Reading a nanobody against a phage repressor, one change at a time

The target is a phage repressor from the *Abyssogena phaseoliformis* symbiont, and its site sets a mixed chemical problem. Greasy isoleucines sit next to an aspartate and a glutamine, a lysine lies to one side, and an exposed strand offers its backbone for hydrogen bonding. Further along come a tyrosine, a histidine and a small hydrophobic patch. A binder has to bury its oily side chains against the oily parts, satisfy the polar groups between them, and keep like charges apart.

Every structure and every binding effect described here is computed; none is measured. Numbering runs sequentially along each chain.

The target's sequence: MREINPIIERMKSATSCKTNTELAIYLGLKSSGAISTWKTRGRVPYPECEKISQSENIDIGYLLTGKQVGESIFPKALQGKAVTAHSDTVQISQYDVTLSAGMGACPSEHALSIGARPFDKQWLVKKSLDIIQLSLVRIIGDSMEPLLKDKDIVMIDASRTKPSEGMPYAIRLDGDLLVKSIQRTGDGLWSLVSRNKAYDNIMINPEKPPTDFAILGAVVWHAHSWI

The starting nanobody's sequence: QVQLVESGGGLVQAGGSLRLSCAASGSISSLNIMGWYRQAPGKQRDFLAVIEIGGDTSYADSVKGRFTISRDNAKNTAYLQMNSLKVEDTAVYYCAAKEGIFAPRDYWGQGTQVTVSS

Predicted structure:
Amino acid sequence: MREINPIIERMKSATSCKTNTELAIYLGLKSSGAISTWKTRGRVPYPECEKISQSENIDIGYLLTGKQVGESIFPKALQGKAVTAHSDTVQISQYDVTLSAGMGACPSEHALSIGARPFDKQWLVKKSLDIIQLSLVRIIGDSMEPLLKDKDIVMIDASRTKPSEGMPYAIRLDGDLLVKSIQRTGDGLWSLVSRNKAYDNIMINPEKPPTDFAILGAVVWHAHSWI
Amino acid sequence: QVQLVESGGGLVQAGGSLRLSCAASGSISSLNIMGWYRQAPGKQRDFLAVIEIGGDTSYADSVKGRFTISRDNAKNTAYLQMNSLKVEDTAVYYCAAKEGIFAPRDYWGQGTQVTVSS
Repeated sequence: MREINPIIERMKSATSCKTNTELAIYLGLKSSGAISTWKTRGRVPYPECEKISQSENIDIGYLLTGKQVGESIFPKALQGKAVTAHSDTVQISQYDVTLSAGMGACPSEHALSIGARPFDKQWLVKKSLDIIQLSLVRIIGDSMEPLLKDKDIVMIDASRTKPSEGMPYAIRLDGDLLVKSIQRTGDGLWSLVSRNKAYDNIMINPEKPPTDFAILGAVVWHAHSWI
Repeated sequence: QVQLVESGGGLVQAGGSLRLSCAASGSISSLNIMGWYRQAPGKQRDFLAVIEIGGDTSYADSVKGRFTISRDNAKNTAYLQMNSLKVEDTAVYYCAAKEGIFAPRDYWGQGTQVTVSS
């Protein structure tokens, strides 16, 4: 089912409307109640998006889906000619660092980039991701299967070091760089959990942690390539 | 403890140039990552550029070609050369830095005002 609220937000942004009332006025509707009805009935506002697309010169596919034209085979170069839905990008560096296998290089001030990947700046802002905190690194091994696979590229947000259920974390432990989920136990301990059941849990006392223990950041994105 | 101090801001006419500096003190080694952000009145803080200790850079596309980030590792100083300035570039410009890519703390300067008049 297509989510209606994101469509409405893009419509407001595209028309410089701050409220549903302003958007209703822009569209010639009697009140913002018509817009609320779209949400209640699950009505996709195709005719209204087409009107905005024509009047503001914005790709209707973007209004409906939030996806940029650059995800097609006629990518940003063609959509760039339209220039009405400008998407600002930044390069996020990939480092010669691996997780899950021991003996990676230390990822401190001596780590050097080995490449970069482009990301949409507005997407990063929407996700509350700050460029200076982000690094791309490689997964090695199967300890997080099926969630993360061998050779996956993951994005680490170094500012996210407070354990949250369901999130994988990059962890330094006794010279090793690992990827684990973290579960809080009822007795105040943390369990470092691999998603692959073949691996034992590691228990950490956050009040008396091992000498070389640190949560380096949360995994906030990943990519798998079959080739 | 690292402290960042920006300088070089001021008033400039549209089409002009400014060079911002960010000097870091209190670090015994070079900072791995240094960068520049800005915040216009009423807007969220906006990313501009970062430079890594090895010299690799990344820019927001909106400033690419007009802004150039550089650094002097011996001085622990980053620079932002801003050319072809527009009224829309008016903002407080902030320097940010980290000691390592996974360091638990980032550092921020107090900012320097850049005002571009028409």

In the starting model, binder I33, in the first loop, lies against target I132. Binder F102, in the third loop, reaches target P107, I156 and L216. The binder's framework helps too: D46 forms a salt bridge with target K121, F47 lies against V90, K121 and I131, and D61 and S62 bond along the strand at D88 and T89. This is the first baseline. Each variant is compared with the baseline of the moment and replaces it only if it is predicted to do better.

The first variant is N32Q/E52D. Binder N32, in the first loop, hydrogen-bonds to the backbone of target E109. Binder E52, in the second loop, hydrogen-bonds to S93 and Y95 and lies against Y95. Together the changes are predicted to be helpful, and the variant becomes the baseline. Q32 now bonds to the backbone of A111, while D52 makes only slight contact with S93, Y95 and S113. The pose shifts, and some bonds from D61 and S62 to the strand are lost. The contacts don't explain the gain, and the pair leaves open which change matters.

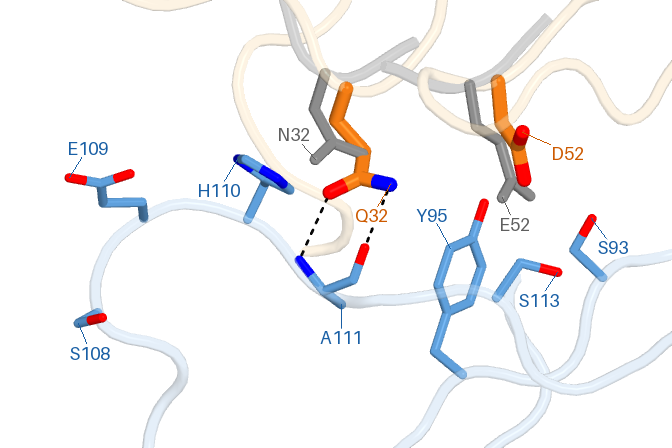
N32Q and E52D beside target Y95, E109, H110 and A111, with old side chains in gray, new ones in orange and target residues in blue. Each close-up shows one of several predicted models, with close polar atoms joined by dashes; a bond that most other predictions lack is treated as absent in the text.

Next comes D106T, at the end of the third loop. Binder D106 hydrogen-bonds to target Q133, and in the starting model it also sits close to target D130, another negative charge. This variant is expected to be a stronger binder than the baseline, and it is carried forward. T106 keeps the bond to Q133 and adds contact with I132. A likely reason is that neutral threonine removes the repulsion between two acids.

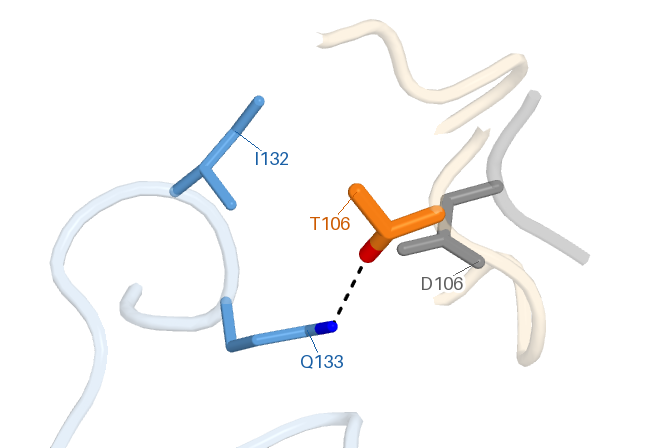
D106T beside target I132 and Q133.

The next variant, I33V/I53D, works on two loops. I33 lies against target I132, and I53, in the second loop, lies against H110. The pair is predicted to be harmful, so the baseline stays. V33 still reaches I132, and D53 swaps its oily contact for a hydrogen bond to H110. Elsewhere, the bond from the backbone of binder S30 to H110 disappears, as does I101's contact with A111. Putting a charge where an oily side chain sat may be part of the cost, but valine's smaller size could also contribute.

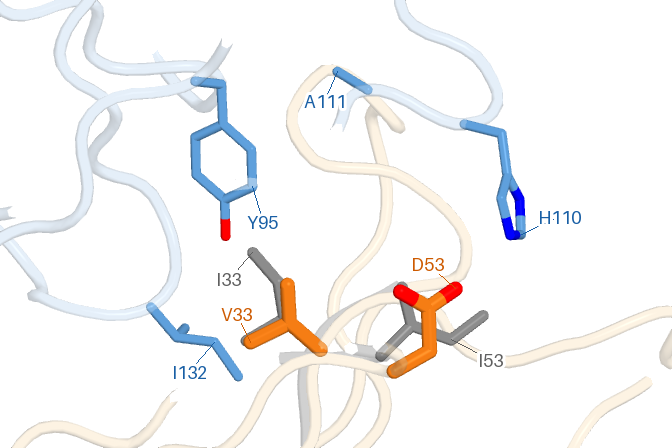
I33V and I53D beside target Y95, H110, A111 and I132.

Now I33L alone, with I33 again resting on target I132. The change is predicted to be harmless, with no real difference either way, and the baseline is kept. L33 makes the same contact with I132. That fits the chemistry, since leucine and isoleucine are equally oily and contain the same atoms in a different branching pattern.

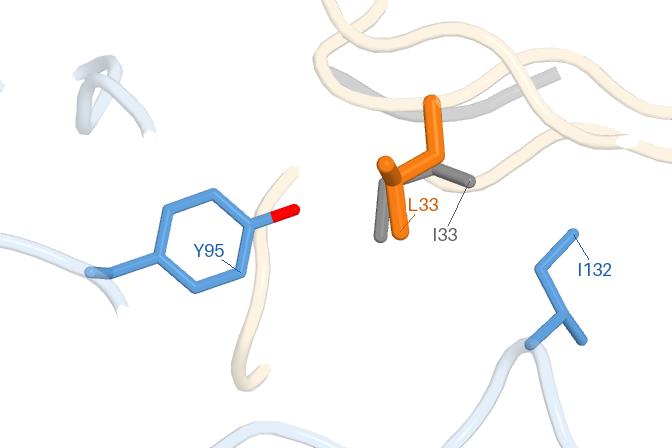
I33L beside target Y95 and I132.

The same change returns in I33L/G100S/A103S, now with two changes in the third loop. G100 has no steady contact with the target, and A103 only grazes Q133 and A158. This trio is predicted to be helpful and becomes the baseline. L33 holds I132 as before, S100 still has no steady contact, and S103 grazes the same two residues. The backbone of binder P104 gains a hydrogen bond to Q133, while the S30 backbone bond to H110 and T106's contact with I132 are lost. Since I33L alone makes no difference, the gain probably depends on the serines, though the contacts don't say which one or how.

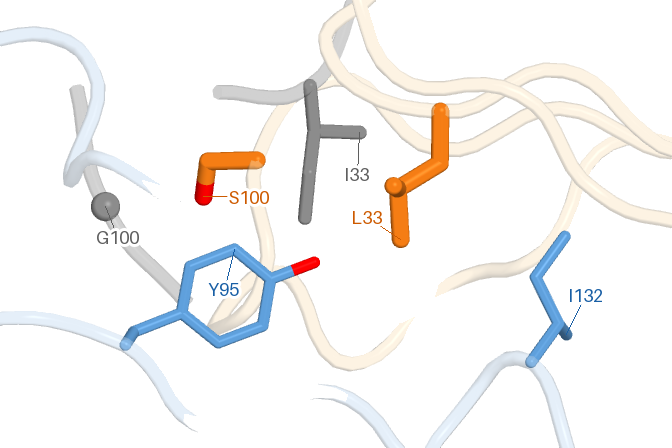
I33L and G100S beside target Y95 and I132.

The next variant is Q32N/I101V/S103G. In the current baseline, Q32 hydrogen-bonds to H110, lies against it, and bonds to the backbone of A111. I101 rests on Y95, and S103 grazes Q133 and A158. The variant is expected to be a weaker binder, and the baseline stands. N32 keeps the bond to A111 but loses H110. V101 touches both Y95 and A111, G103 still grazes its neighbors, and the pose shifts. The shorter side chain at 32 may reach less well, but three changes made together can't be separated.

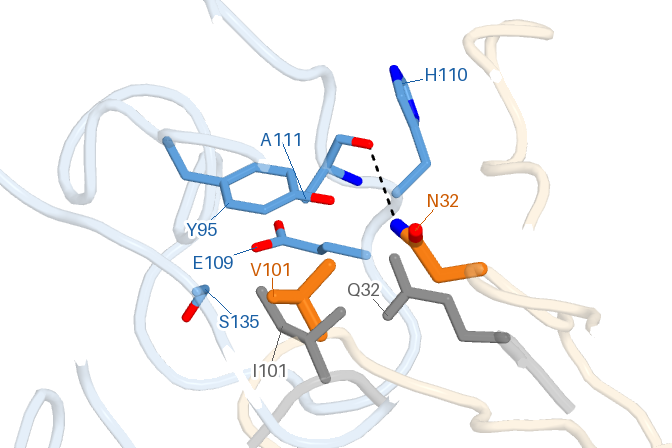
Q32N and I101V beside target Y95, E109, H110, A111 and S135.

In S30Y/F102L, the old S30 hydrogen-bonds to target H110, and the old F102 fills the patch formed by V97, I156 and L216. The pair is predicted to be strongly harmful and is set aside. Y30 lies against H110 without the hydrogen bond, and L102 keeps I156 and L216 but loses V97. The pose moves, and binder V50 loses its contact with I132. Leucine lacks phenylalanine's broad aromatic ring, which may leave the patch less well covered, although Y30 could share the blame.

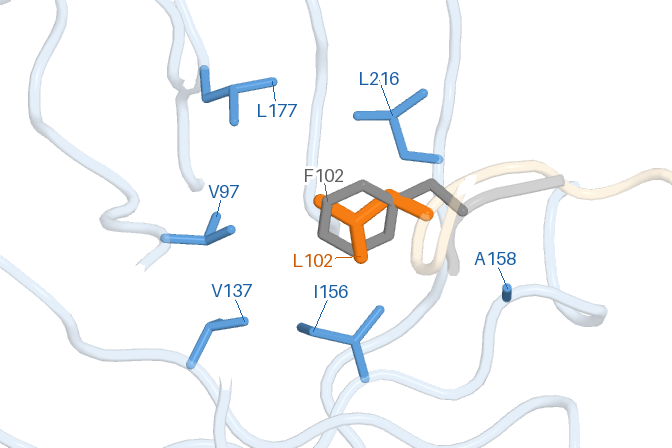
F102L beside target V97, I156 and L216.

With D56S/R105Y, the starting contacts are modest: D56, in the second loop, lies against target S113, and R105, in the third, grazes Q133. The outcome is predicted to be about level with the baseline, so the pair looks harmless and is not carried forward. S56 touches S113 only lightly, and Y105 still grazes Q133. Neither position seems to carry much of the interface, which may be why this swap costs so little.

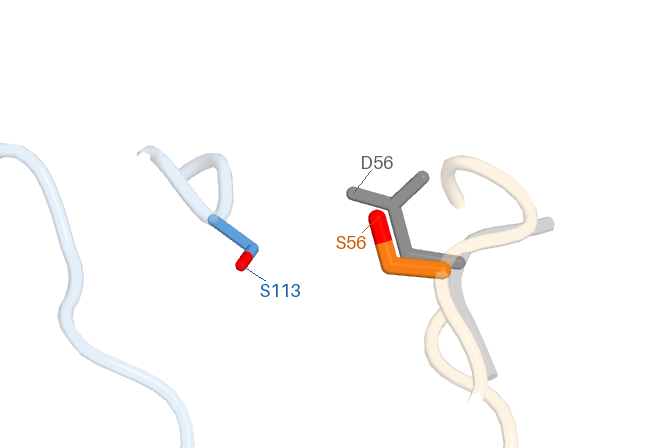
D56S beside target S113.

L33I/D52E/T106D touches all three binding loops. L33 rests on I132, D52 lightly touches S113, and T106 hydrogen-bonds to Q133. The variant is expected to be a far weaker binder, and the baseline remains. I33 still meets I132, E52 regains its bonds to S93 and Y95, and D106 keeps the bond to Q133. The pose shifts, however, and contacts from V50, D56 and S62 are lost. More contacts at 52 evidently don't rescue the design. A negative charge returning near target D130 is a plausible cause, but the trio doesn't prove it.

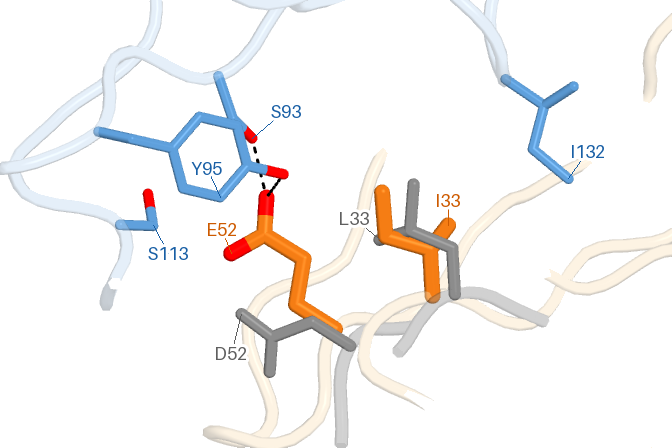
L33I and D52E beside target S93, Y95, S113 and I132.

Q32N now stands alone. The old Q32 bonds to H110 and to the backbone of A111, and also lies against H110. The change is predicted to be harmful, and the baseline holds. N32 keeps only a faint contact with E109. Asparagine carries the same amide as glutamine on a shorter side chain, so the likely problem is reach.

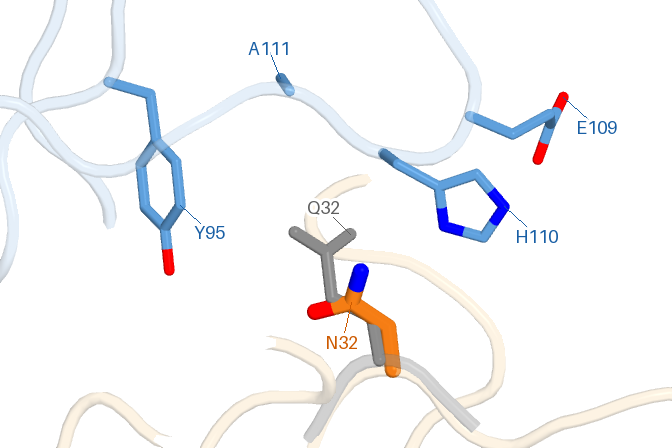
Q32N beside target Y95, E109, H110 and A111.

L33A/F102Y changes two oily contacts: L33 against I132, and F102 in the patch of V97, I156 and L216. The predicted effect is strongly harmful, and the baseline is unchanged. A33 makes only slight contact with I132. Y102 leaves the patch for E109, and its backbone bonds to R172. The whole pose shifts, and F47 loses its backbone bond to K121. Alanine offers little oily surface and tyrosine adds a polar hydroxyl, so either change could contribute.

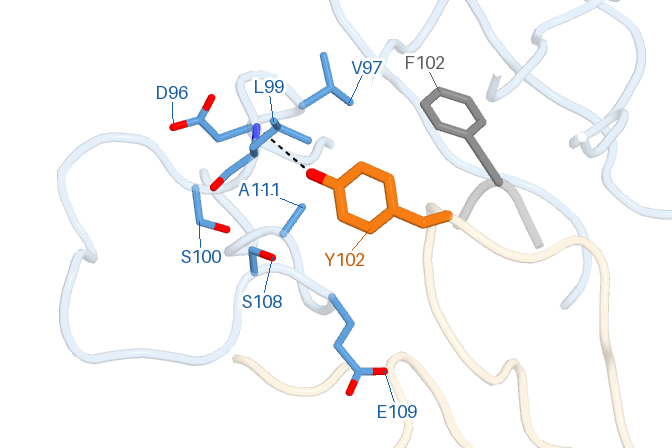
F102Y beside target V97, E109 and A111, with the old binder laid onto the new pose.

In Q32W/S58D/S103T, Q32 holds H110 and A111, S58 in the second loop hydrogen-bonds to the backbone of Q91, and S103 grazes Q133 and A158. This variant is expected to be a far weaker binder and is not adopted. The model no longer settles on a trustworthy arrangement, so there are no new contacts to interpret. Tryptophan's bulk and aspartate's charge are both large departures, but nothing here tells them apart.

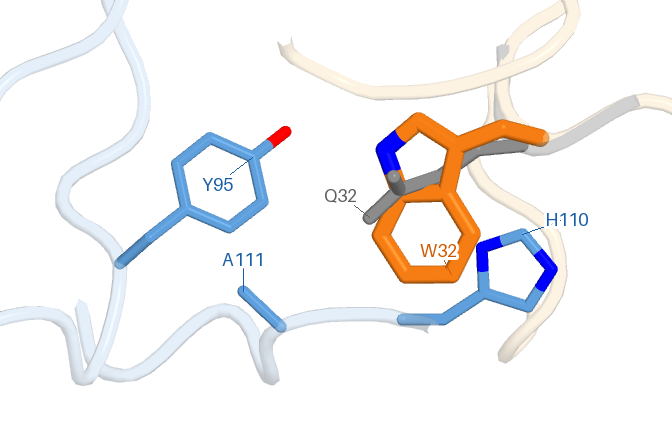
Q32W beside target Y95, H110 and A111, with the variant laid onto the earlier design's pose.

Q32N/R105Y/T106S starts from Q32 on H110 and A111, R105 grazing Q133, and T106 bonded to Q133. The trio is predicted to be harmful, and the baseline stays in place. N32 touches its surroundings only lightly, Y105 does the same at Q133, and S106 has no hydrogen bond, just slight contact with I132 and Q133. The pose shifts, and Y37 and V50 both come away from I132. Q32N is harmful by itself, so it may account for much of this; the share due to T106S is unknown.

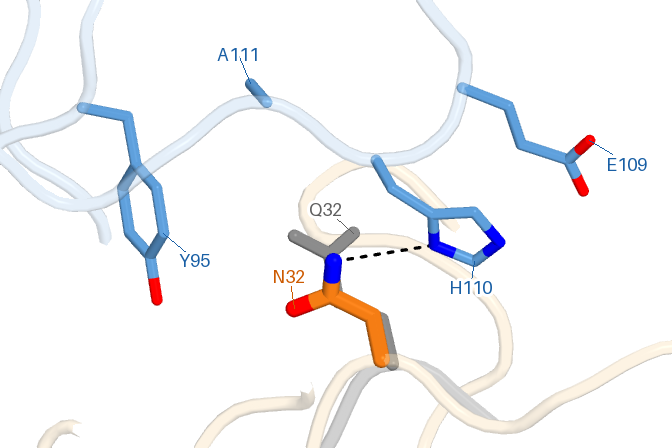
Q32N beside target Y95, E109, H110 and A111.

L33W/S103A/T106G replaces L33 on I132, S103 near Q133 and A158, and T106 with its bond to Q133. The prediction is strongly harmful, and the baseline is kept. Again the model finds no reliable pose. Tryptophan is much larger than leucine, and glycine has no side chain to bond with Q133, so there are at least two candidate causes.

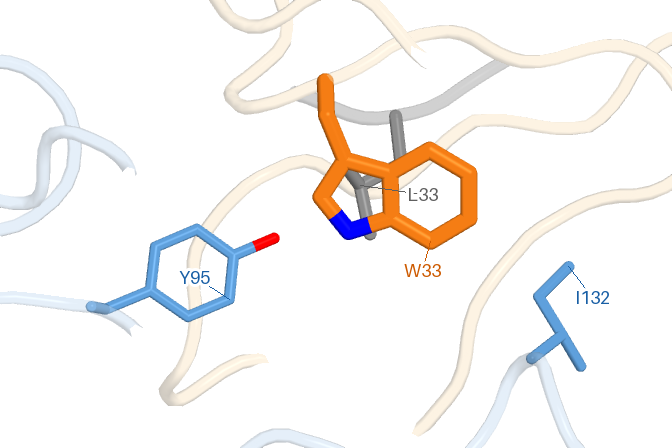
L33W beside target Y95 and I132.

For D56Y/P104L/T106R, D56 lies against S113, the backbone of P104 bonds to Q133, and the T106 side chain bonds to Q133 as well. The variant is expected to be a far weaker binder, and the baseline survives. Yet its contacts look rich. Y56 covers S113 and A116, L104 keeps the backbone bond and adds S159, and R106 forms a salt bridge with D130 and lies against I132. T106's bond to Q133 is gone, but the contacts as a whole don't explain so large a loss.

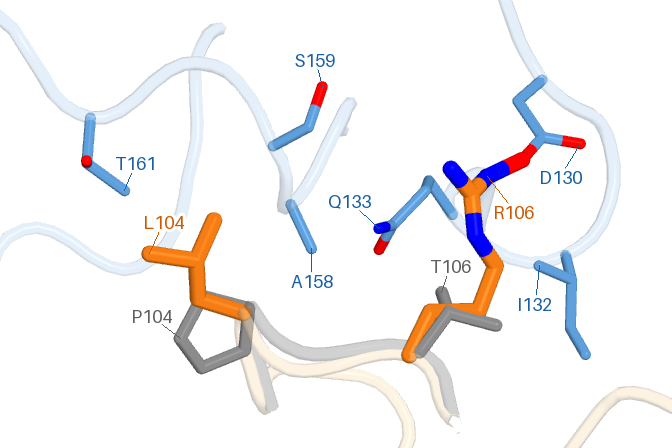
P104L and T106R beside target D130, I132, Q133 and S159, with the old binder laid onto the new pose.

Then T106D, alone. The old T106 hydrogen-bonds to Q133. The change is predicted to be strongly harmful, and the baseline is retained. The model gives no dependable pose, so the contacts can't be read. Still, the result mirrors the gain from D106T, and repulsion between this aspartate and target D130 remains the simplest explanation.

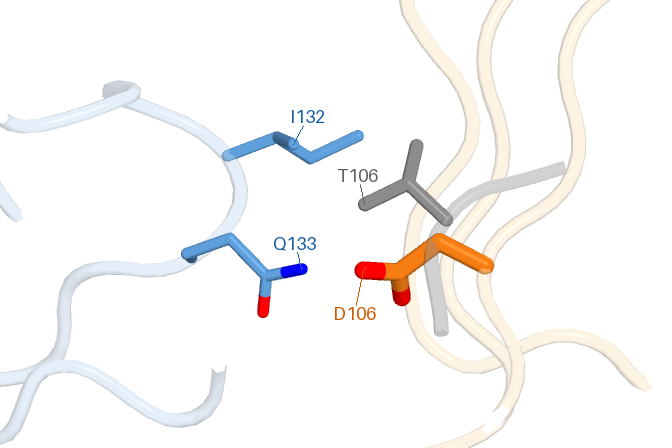
T106D beside target I132 and Q133, with the variant laid onto the earlier design's pose.

That was the last variant. The overall best is the baseline set by I33L/G100S/A103S, which also carries N32Q, E52D and D106T. It is expected to be a far stronger binder than the starting design.

The final design's sequence: QVQLVESGGGLVQAGGSLRLSCAASGSISSLQLMGWYRQAPGKQRDFLAVIDIGGDTSYADSVKGRFTISRDNAKNTAYLQMNSLKVEDTAVYYCAAKESIFSPRTYWGQGTQVTVSS

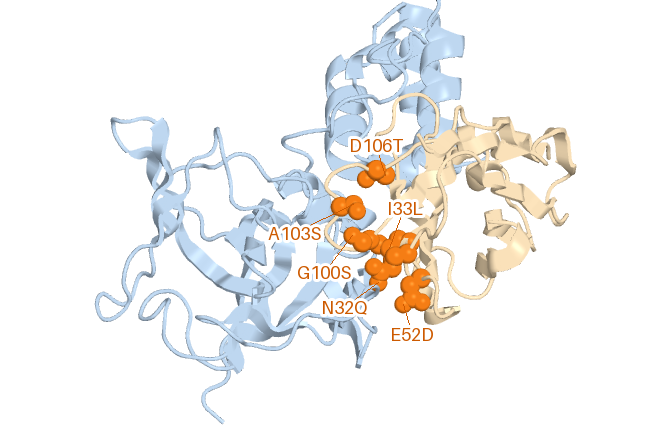
The whole final complex, with the target in pale blue, the binder in pale orange and the side chains that differ from the start as orange spheres.

So what does this target want from a binder? The predictions favor a neutral, hydrogen-bonding threonine at 106, facing Q133. Aspartate there is the clearest thing to avoid, while serine, glycine and arginine appear only in losing combinations. At 32 they favor glutamine, long enough to reach H110 and A111; asparagine is harmful even alone.

At 33, facing I132, a mid-sized oily side chain suits, and leucine and isoleucine look interchangeable. Valine, alanine and tryptophan all sit in losing variants, though always with other changes. At 102, phenylalanine fits the patch of V97, I156 and L216; leucine and tyrosine both do badly, again in company. Isoleucine at 53, against H110, looks better than aspartate, with the same caution.

Aspartate at 52 and serines at 100 and 103 arrive in winning combinations, so their separate worth is unsettled. Positions 56 and 105 accept serine and tyrosine together at no predicted cost. D46 against K121, F47 against V90 and I131, and D61 and S62 along the strand appear to anchor the framework side, but they are never changed here, so their importance is read from contacts alone. And contacts can mislead: some variants gain them and are still predicted to bind far more weakly.